The target is shikimate kinase from Staphylococcus.

Target sequence: MKKQIQKNEPLILIGFMGTGKSTLGEYIAFHENKTFADLDKVIEETVGKSIPSIFKDHGESKFRELEGEFLCESLEKYDIISTGGGIVESTSAMNTLSNLNNIIWLDTDIEIIYNRIKNDSNRPNASNKAFDDLKRLYLSRLSRYNEIAFSRIDTNIDIDILYQNLMNILNANDQYWRA

Starting minibinder sequence: MSSSDDAEAKRSLLDFLLDMFMYYSSREGDPEADDIAEKLLNLYERLASGESSVDEVLEEMFPF

Folding the sequences together gives this model.
């Protein structure tokens, strides 16, 4: 069935890492006077451990469970939630996301995503193997992002324009947040 | 651990290290995040090359 924007649901930002989900989420929250959470930060702050430490201590399966649990809890607390790029690897999170409507997929070319990270301050580049594996991982997730998203937005544009485009999508039939 | 299970565990850890590298690399103006990202990429490269085993990499991830 085709999804439609729902006024009573939070805005969920999905997409691969480096597409600017948290930056845009914070930008929207500031301009709309709404609350924002980065789900990965919520997990770390609540558990009291970094995500690498959670993975080391409890394995990937536990981390993916926590993603689903904290997504559900965050839906009750925040107006805007950004998710980690690997959220689609969590079966429980995918089940929840499949039943939600206001999911916006932030995307762009993997080479642009990679260059955004490496081009600051002459940071040494990842090996060609690392880039190839990032591209494989990115491509392996595209269909799952597409499956749950209401709409895809290309993030290779200025944040002001990106914000306007996203709000136009959310407000297409009626005002999403304003009375 | 079977050969199939070892390959799956290695692929899973490689993917996780890259996810976390990208996550910490995206935190602008955070020197601690930059340091973590560099360490994660190093662990990825050692695992990918076979220089380090899954168990060795997991041990070095503590305490991030």
């Amino acid at each position: 069935m085709k999804k439609q924007i729902q006024k009573n649901e939070p805005l969920i930002l999905i997409g691969f890492m480096g597409t600017g989900k948290s930056t845009l989420g914070e930008y929207i929250a500031f301009h709309e006077n709404k609350t924002f959470a980065d789900l990965d930060k919520v997990i770390e702050e609540t558990v009291g451990k970094s995500i690498p430490s959670i993975f080391k201590d409890h394995g990937e399966s536990k981390f993916r469970e926590l993603e689903g649990e904290f997504l559900c809890e965050s839906l009750e607390k925040y107006d805007i939630i950004s998710t980690g790029g690997g959220i689609v690897e969590s079966t429980s999170a995918m089940n929840t996301l499949s039943n939600l409507n206001n999911i916006i997929w932030l995307d762009t070319d993997i080479e642009i995503i990679y260059n955004r990270i490496k081009n600051d301050s002459n940071r040494p580049n990842a090996s060609n193997k690392a880039f190839d594996d990032l591209k494989r991982l990115y491509l392996s997730r595209l269909s799952r992002y597409n499956e749950i998203a209401f709409s895809r937005i290309d993030t290779n544009i200025d944040i002001d324009i990106l914000y306007q485009n996203l709000m136009n999508i959310l407000n297409a039939n009626d005002q999403y947040w304003r009375a | 651990m079977s050969s199939s299970d070892d390959a799956e565990a290695k692929r899973s850890l490689l993917d996780f290290l890259l996810d976390m590298f990208m996550y910490y690399s995206s935190r602008e103006g955070d020197p601690e995040a930059d340091d973590i990202a560099e360490k994660l990429l190093n662990l990825y490269e050692r695992l990918a090359s076979g220089e380090s085993s899954v168990d060795e990499v997991l041990e070095e991830m503590f305490p991030f």

All structures and binding effects described here come from computation, not from measurement.

The first mutant combines M22→R in binder helix 1, D34→V and Y44→M in helix 2, and P63→A in the tail. Predicted binding is much weaker, and no reliable complex emerges. Originally, M22 lies against target M17, I117 and L134, a greasy patch that probably suits arginine poorly. The swaps also remove D34's salt bridge to target R123 and Y44's hydrogen bonds to target K129 and D133, so blame cannot be assigned.

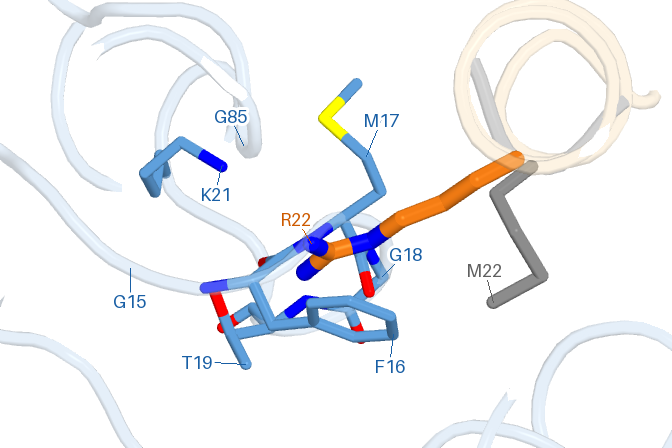
M22→R laid onto the earlier design's pose near target M17, K21 and G85, with the old side chain gray, the new one orange and target residues blue. Each close-up shows one of several predicted models, with close polar atoms joined by dashes; the description keeps to bonds found in a majority of the models.

Next come M22→G, R27→F and E28→K in the loop after helix 1, and A48→R in helix 2. The predicted effect is positive. Glycine gives up most of the methionine's packing, and F27 forfeits a salt bridge to target E44. In return, K28 pairs with target D120, R48 pairs with target D133, and binder Y23 and Y24 settle against target E44. These gains plausibly outweigh the losses, and all four swaps carry forward.

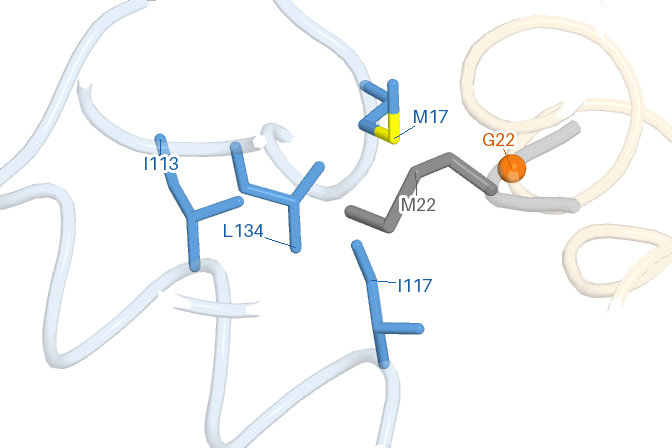
M22→G with target M17, I113, I117 and L134.

With Y23→E in helix 1, F27→Y, E45→Q in helix 2 and E59→R in helix 3, computed binding goes down sharply. No dependable pose remains. Y23 rests against target D40 and E44 and hydrogen-bonds to E44 and the K41 backbone, while the other three residues make little or no contact. Replacing that ring with a carboxylate beside acidic residues is a likely cause.

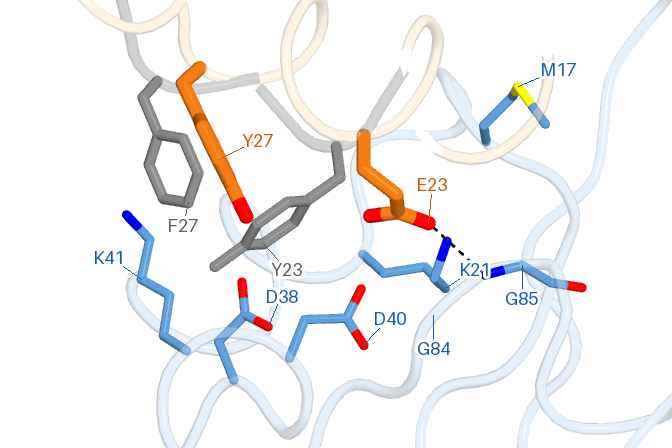
Y23→E and F27→Y with target K21, D38, D40 and K41.

The combination of F16→L and D19→N in helix 1, E38→Q in helix 2 and E59→K is predicted to be strongly deleterious. The binder cannot be placed with confidence. In the best design so far, F16 covers target I51, P52 and F55, and D19 forms a salt bridge with target R141. A smaller hydrophobe and a neutral amide could each erode that hold.

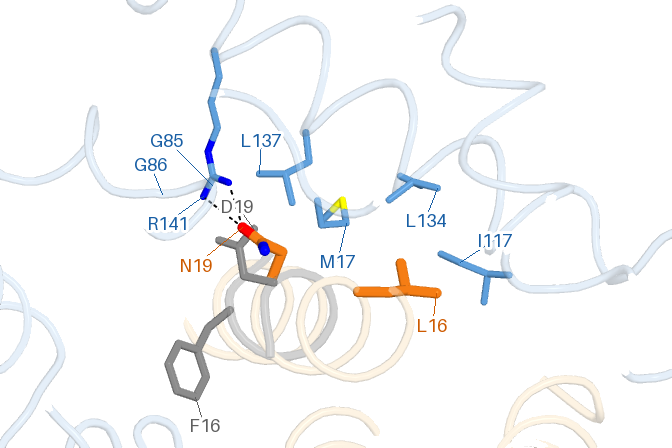
D19→N and F16→L with target M17, L137 and R141.

For D19→L with F21→L, both in helix 1, predicted binding is far weaker and the pose is uncertain. Leucine cannot complement the charge of target R141, and it offers less surface than the F21 ring that lies on target I117 and R123. Either loss could matter.

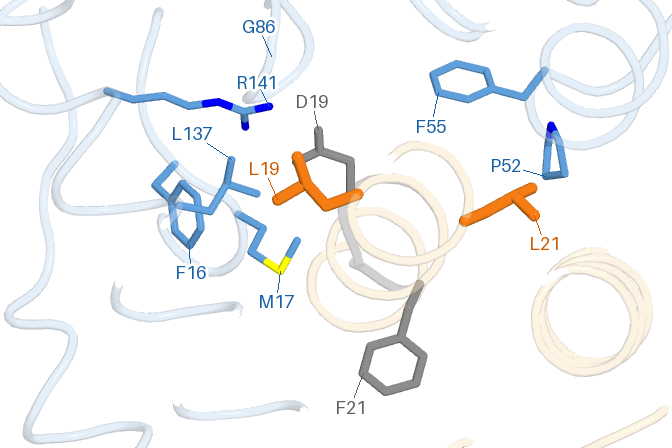
D19→L and F21→L with target M17, L137 and R141.

Pairing R48→D with L58→G in helix 3 has a negative predicted effect. D48 finds a salt bridge to target K129, but now sets a negative charge beside target D133, the arginine's former partner. Glycine also abandons the leucine's contact with target F55 and may loosen the helix.

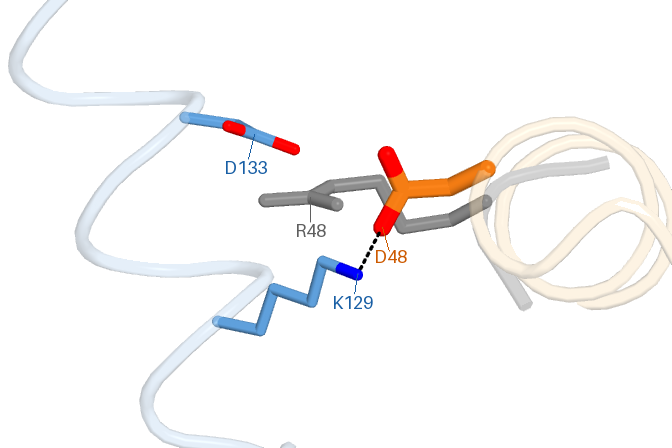
R48→D with target K129 and D133.

A mutant with S12→R in helix 1 and I36→K in helix 2 is predicted to be beneficial. The serine's hydrogen bond to target E60 becomes a salt bridge, as suits a long, basic side chain facing an acid. Position 36 has no lasting target contact before or after, so R12 is the likelier contributor. Both swaps join the best design so far.

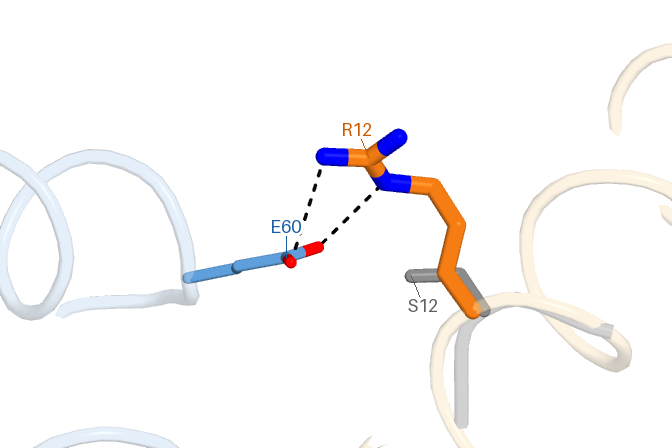
S12→R with target E60.

Swapping F62→Y at the end of helix 3 and F64→I in the tail leaves computed binding about the same. Y62 keeps the contact with target K56, reaches D57 and makes a backbone hydrogen bond to S53, while I64 lies on target P52 as the phenylalanine does. The added contacts bring no evident gain, and neither swap is kept.

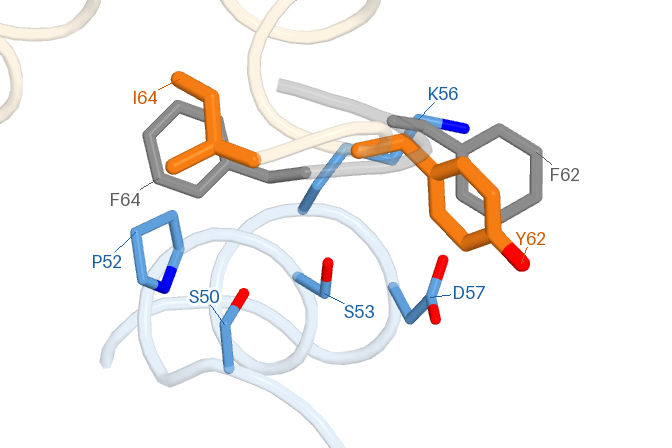
F62→Y and F64→I with target P52, S53, K56 and D57.

When D15→L, F16→W and Y23→Q in helix 1 accompany Y44→D, the predicted effect is strongly negative. No trustworthy complex is found. D15 normally touches target L137, and F16 sits among target I51, P52, F55 and F63, where tryptophan may be too large. Both tyrosines lose their rings, and D44 would bring an acid toward target D133, so several explanations compete.

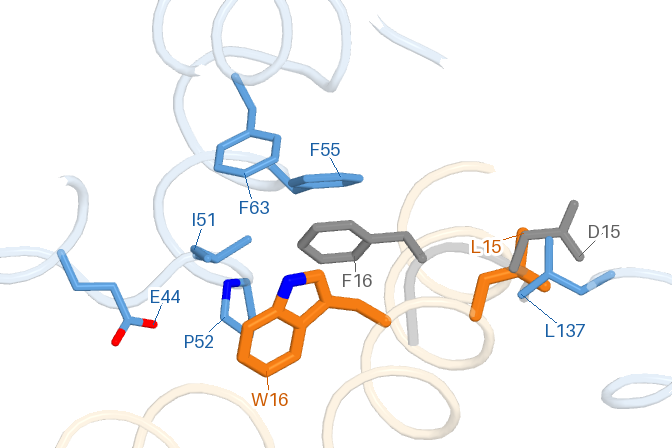
F16→W and D15→L with target I51, P52, F55, F63 and L137.

Computed binding falls steeply with Y23→N plus L41→E in helix 2. E41 turns a packing contact with target R123 into a salt bridge, but N23 only grazes target D40 and loses the tyrosine's hydrogen bonds. Binder F21 and Y24 also lose packing against target R123 and E44, respectively. As with glutamate and glutamine, a smaller polar residue seems a poor substitute for Y23.

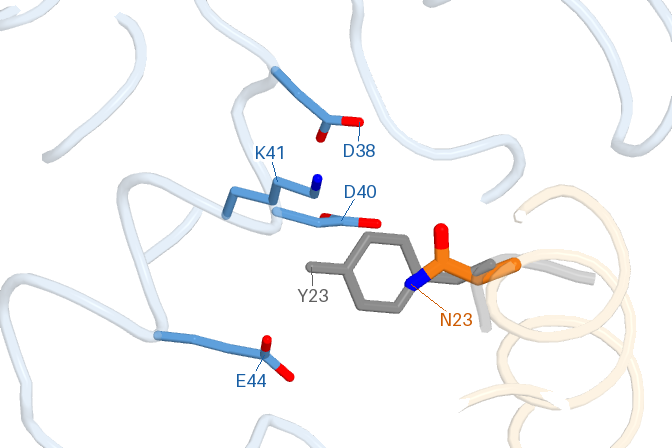
Y23→N with target D38, D40, K41 and E44.

Another mutant carries D19→N, A37→W in helix 2, and L58→F and F62→K in helix 3. Its predicted binding is much weaker. N19 holds target R141 by a hydrogen bond instead of a salt bridge, and K62 stays against the likewise positive target K56. W37 adds contacts with target I117, K118 and R123, and F58 with K56, yet binder L13, F16 and F21 each lose packing. The added bulk may disturb the fit elsewhere.

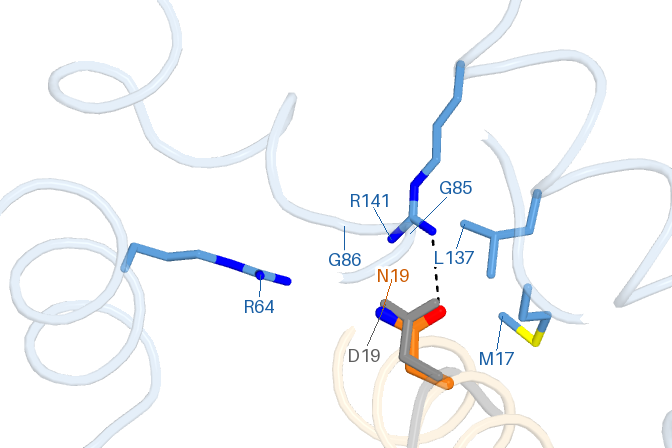
D19→N with target M17, R64 and R141.

Together, F16→Y and L18→I in helix 1 and R48→K are predicted to be highly deleterious. Y16 hydrogen-bonds to the backbone of target I51 but leaves P52, I18 trades target L134 for L137, and K48 keeps the salt bridge to target D133 with less packing. These modest shifts do not readily explain so large a drop, though the hydrophobic sites may be sensitive to shape.

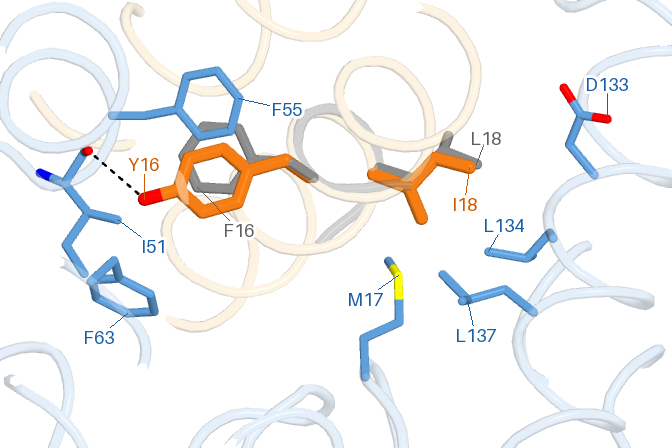
F16→Y and L18→I with target I51, F55, F63, L134 and L137.

With L40→I in helix 2 and M61→F and F62→S in helix 3, computed binding goes up. F61 retains the methionine's contacts with target P52 and F55, extends to K56 and makes a backbone hydrogen bond to S53. S62 still touches target K56, and position 40 stays at the fringe of target P52. An aromatic ring at 61 plausibly covers this surface better, although it is not tested alone. All three swaps are adopted.

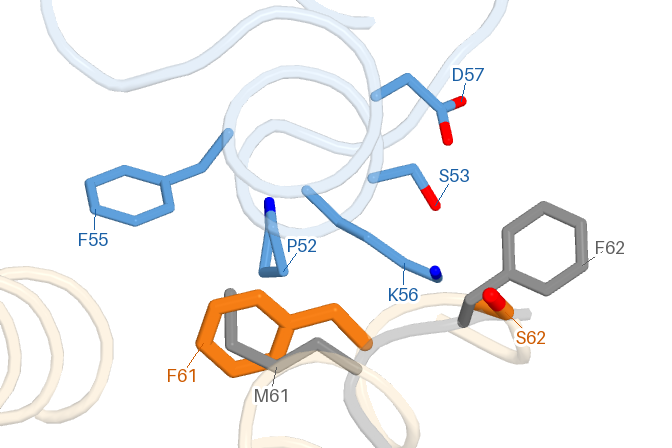
M61→F and F62→S with target P52, S53, F55 and K56.

The set of R11→D in helix 1, E38→D and E59→D is predicted to be neutral. Neither residue at position 11 engages the target steadily, and D59 preserves the salt bridge that E59 now makes with target K56. D38 adds a salt bridge to its packing on target R123, without apparent benefit. The best design so far is unchanged.

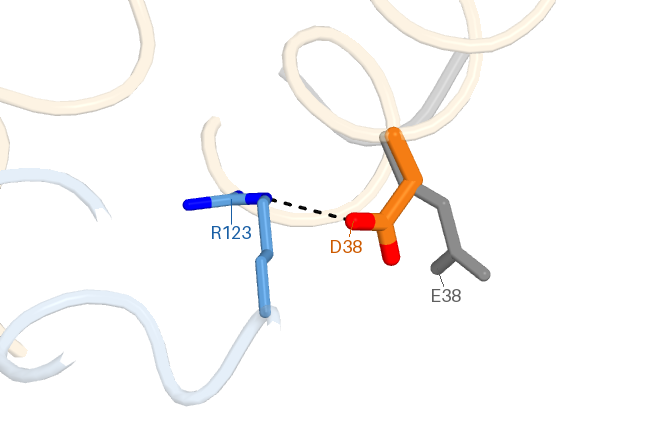
E38→D with target R123.

Predicted binding is far weaker for R12→K, D19→N, F61→Y and F64→H, and the pose becomes unreliable. Lysine could still pair with target E60, but asparagine cannot form the salt bridge to target R141, and the residues facing target P52 become more polar. Every mutant lacking D19 fares badly, which suggests that its charge matters, although other swaps always come with it.

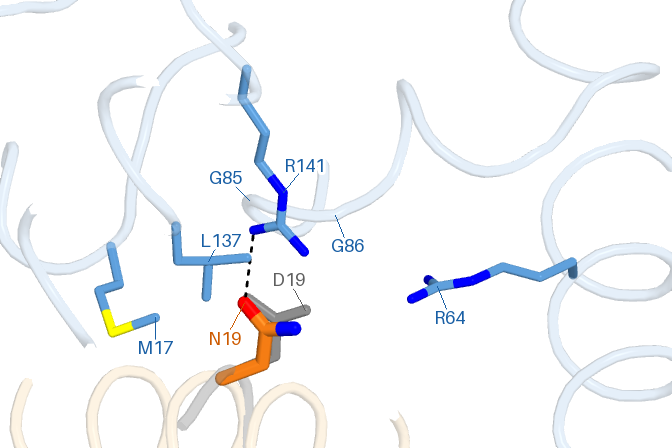
D19→N with target M17, R64 and R141.

Combining R11→Y, F27→W and E59→D makes no appreciable difference to computed binding. W27 spreads from target K41 onto S22 and D38, Y11 has no stable contact, and D59 again pairs with target K56. This loop position apparently has room for a larger ring but gains little from it, and the swaps are not retained.

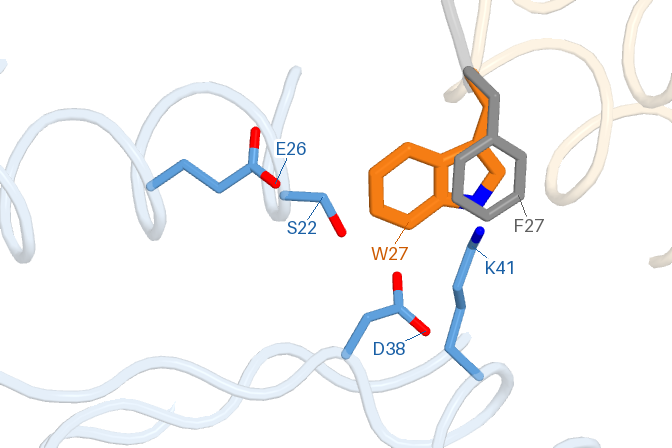
F27→W with target S22, D38 and K41.

For Y24→W in helix 1 with L58→F and F64→W, the predicted effect is strongly negative. W24 stays on target P52 but loses the tyrosine's hydrogen bond to target E44. W64 exchanges packing on P52 for a backbone hydrogen bond to target S53. F58 still meets target F55, but binder L13 and F61 no longer do, and S62 leaves target K56. Larger rings may crowd this patch.

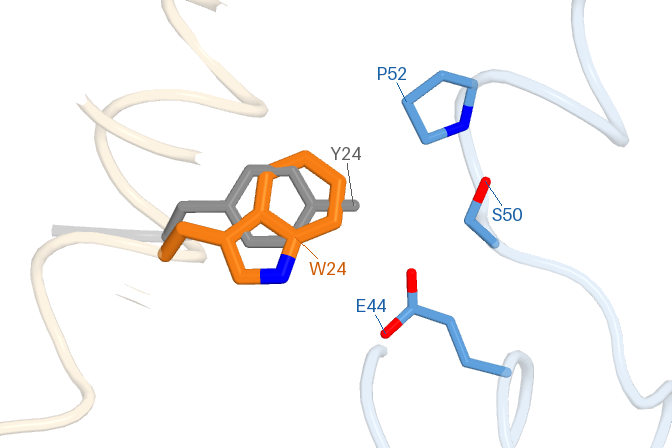
Y24→W with target E44, S50 and P52.

The best design overall carries S12→R, M22→G, R27→F, E28→K, I36→K, L40→I, A48→R, M61→F and F62→S. Its predicted binding is much stronger than that of the starting design, and its interface is modelled with confidence.

Final sequence: MSSSDDAEAKRRLLDFLLDMFGYYSSFKGDPEADDKAEKILNLYERLRSGESSVDEVLEEFSPF

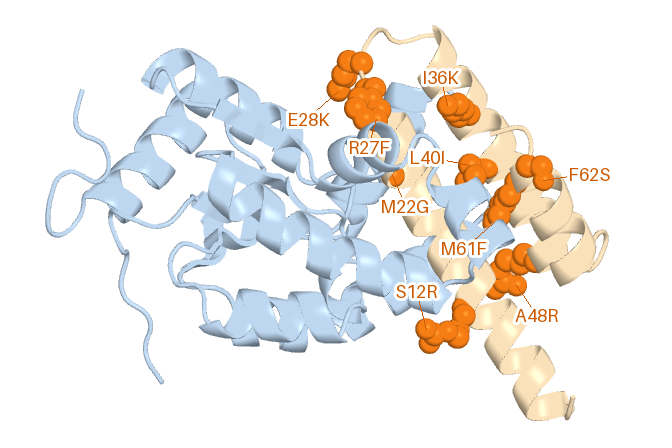
The whole final complex, with the target pale blue, the binder pale orange and side chains that differ from the start as orange spheres.

Because every mutant combines swaps, preferences at single positions remain inferences. The predictions favor a well-fitted hydrophobic cover for target I51, P52, F55 and F63, supplied by binder L13, F16, M20, L58, F61 and F64. Nearby, binder L18 lies on target L134 and L137, and F21 on I117. Tyrosine suits binder positions 23, 24 and 44, where it both packs and hydrogen-bonds, to target E44 from the first two and to D133 from the third.

The predictions also favor complementary charges: binder D19 for target R141, R12 for E60, K28 for D120, R48 for D133, and an acid at 59 for K56. Binder positions 11, 27, 62 and 64 accept some variation. The changes to avoid are those that recur in mutants with weaker predicted binding: neutralizing D19, replacing F16, Y23 or Y44, enlarging L58, and placing like charges beside target D133 or K56. An extra contact seems to be worth little when it comes at the cost of the existing fit.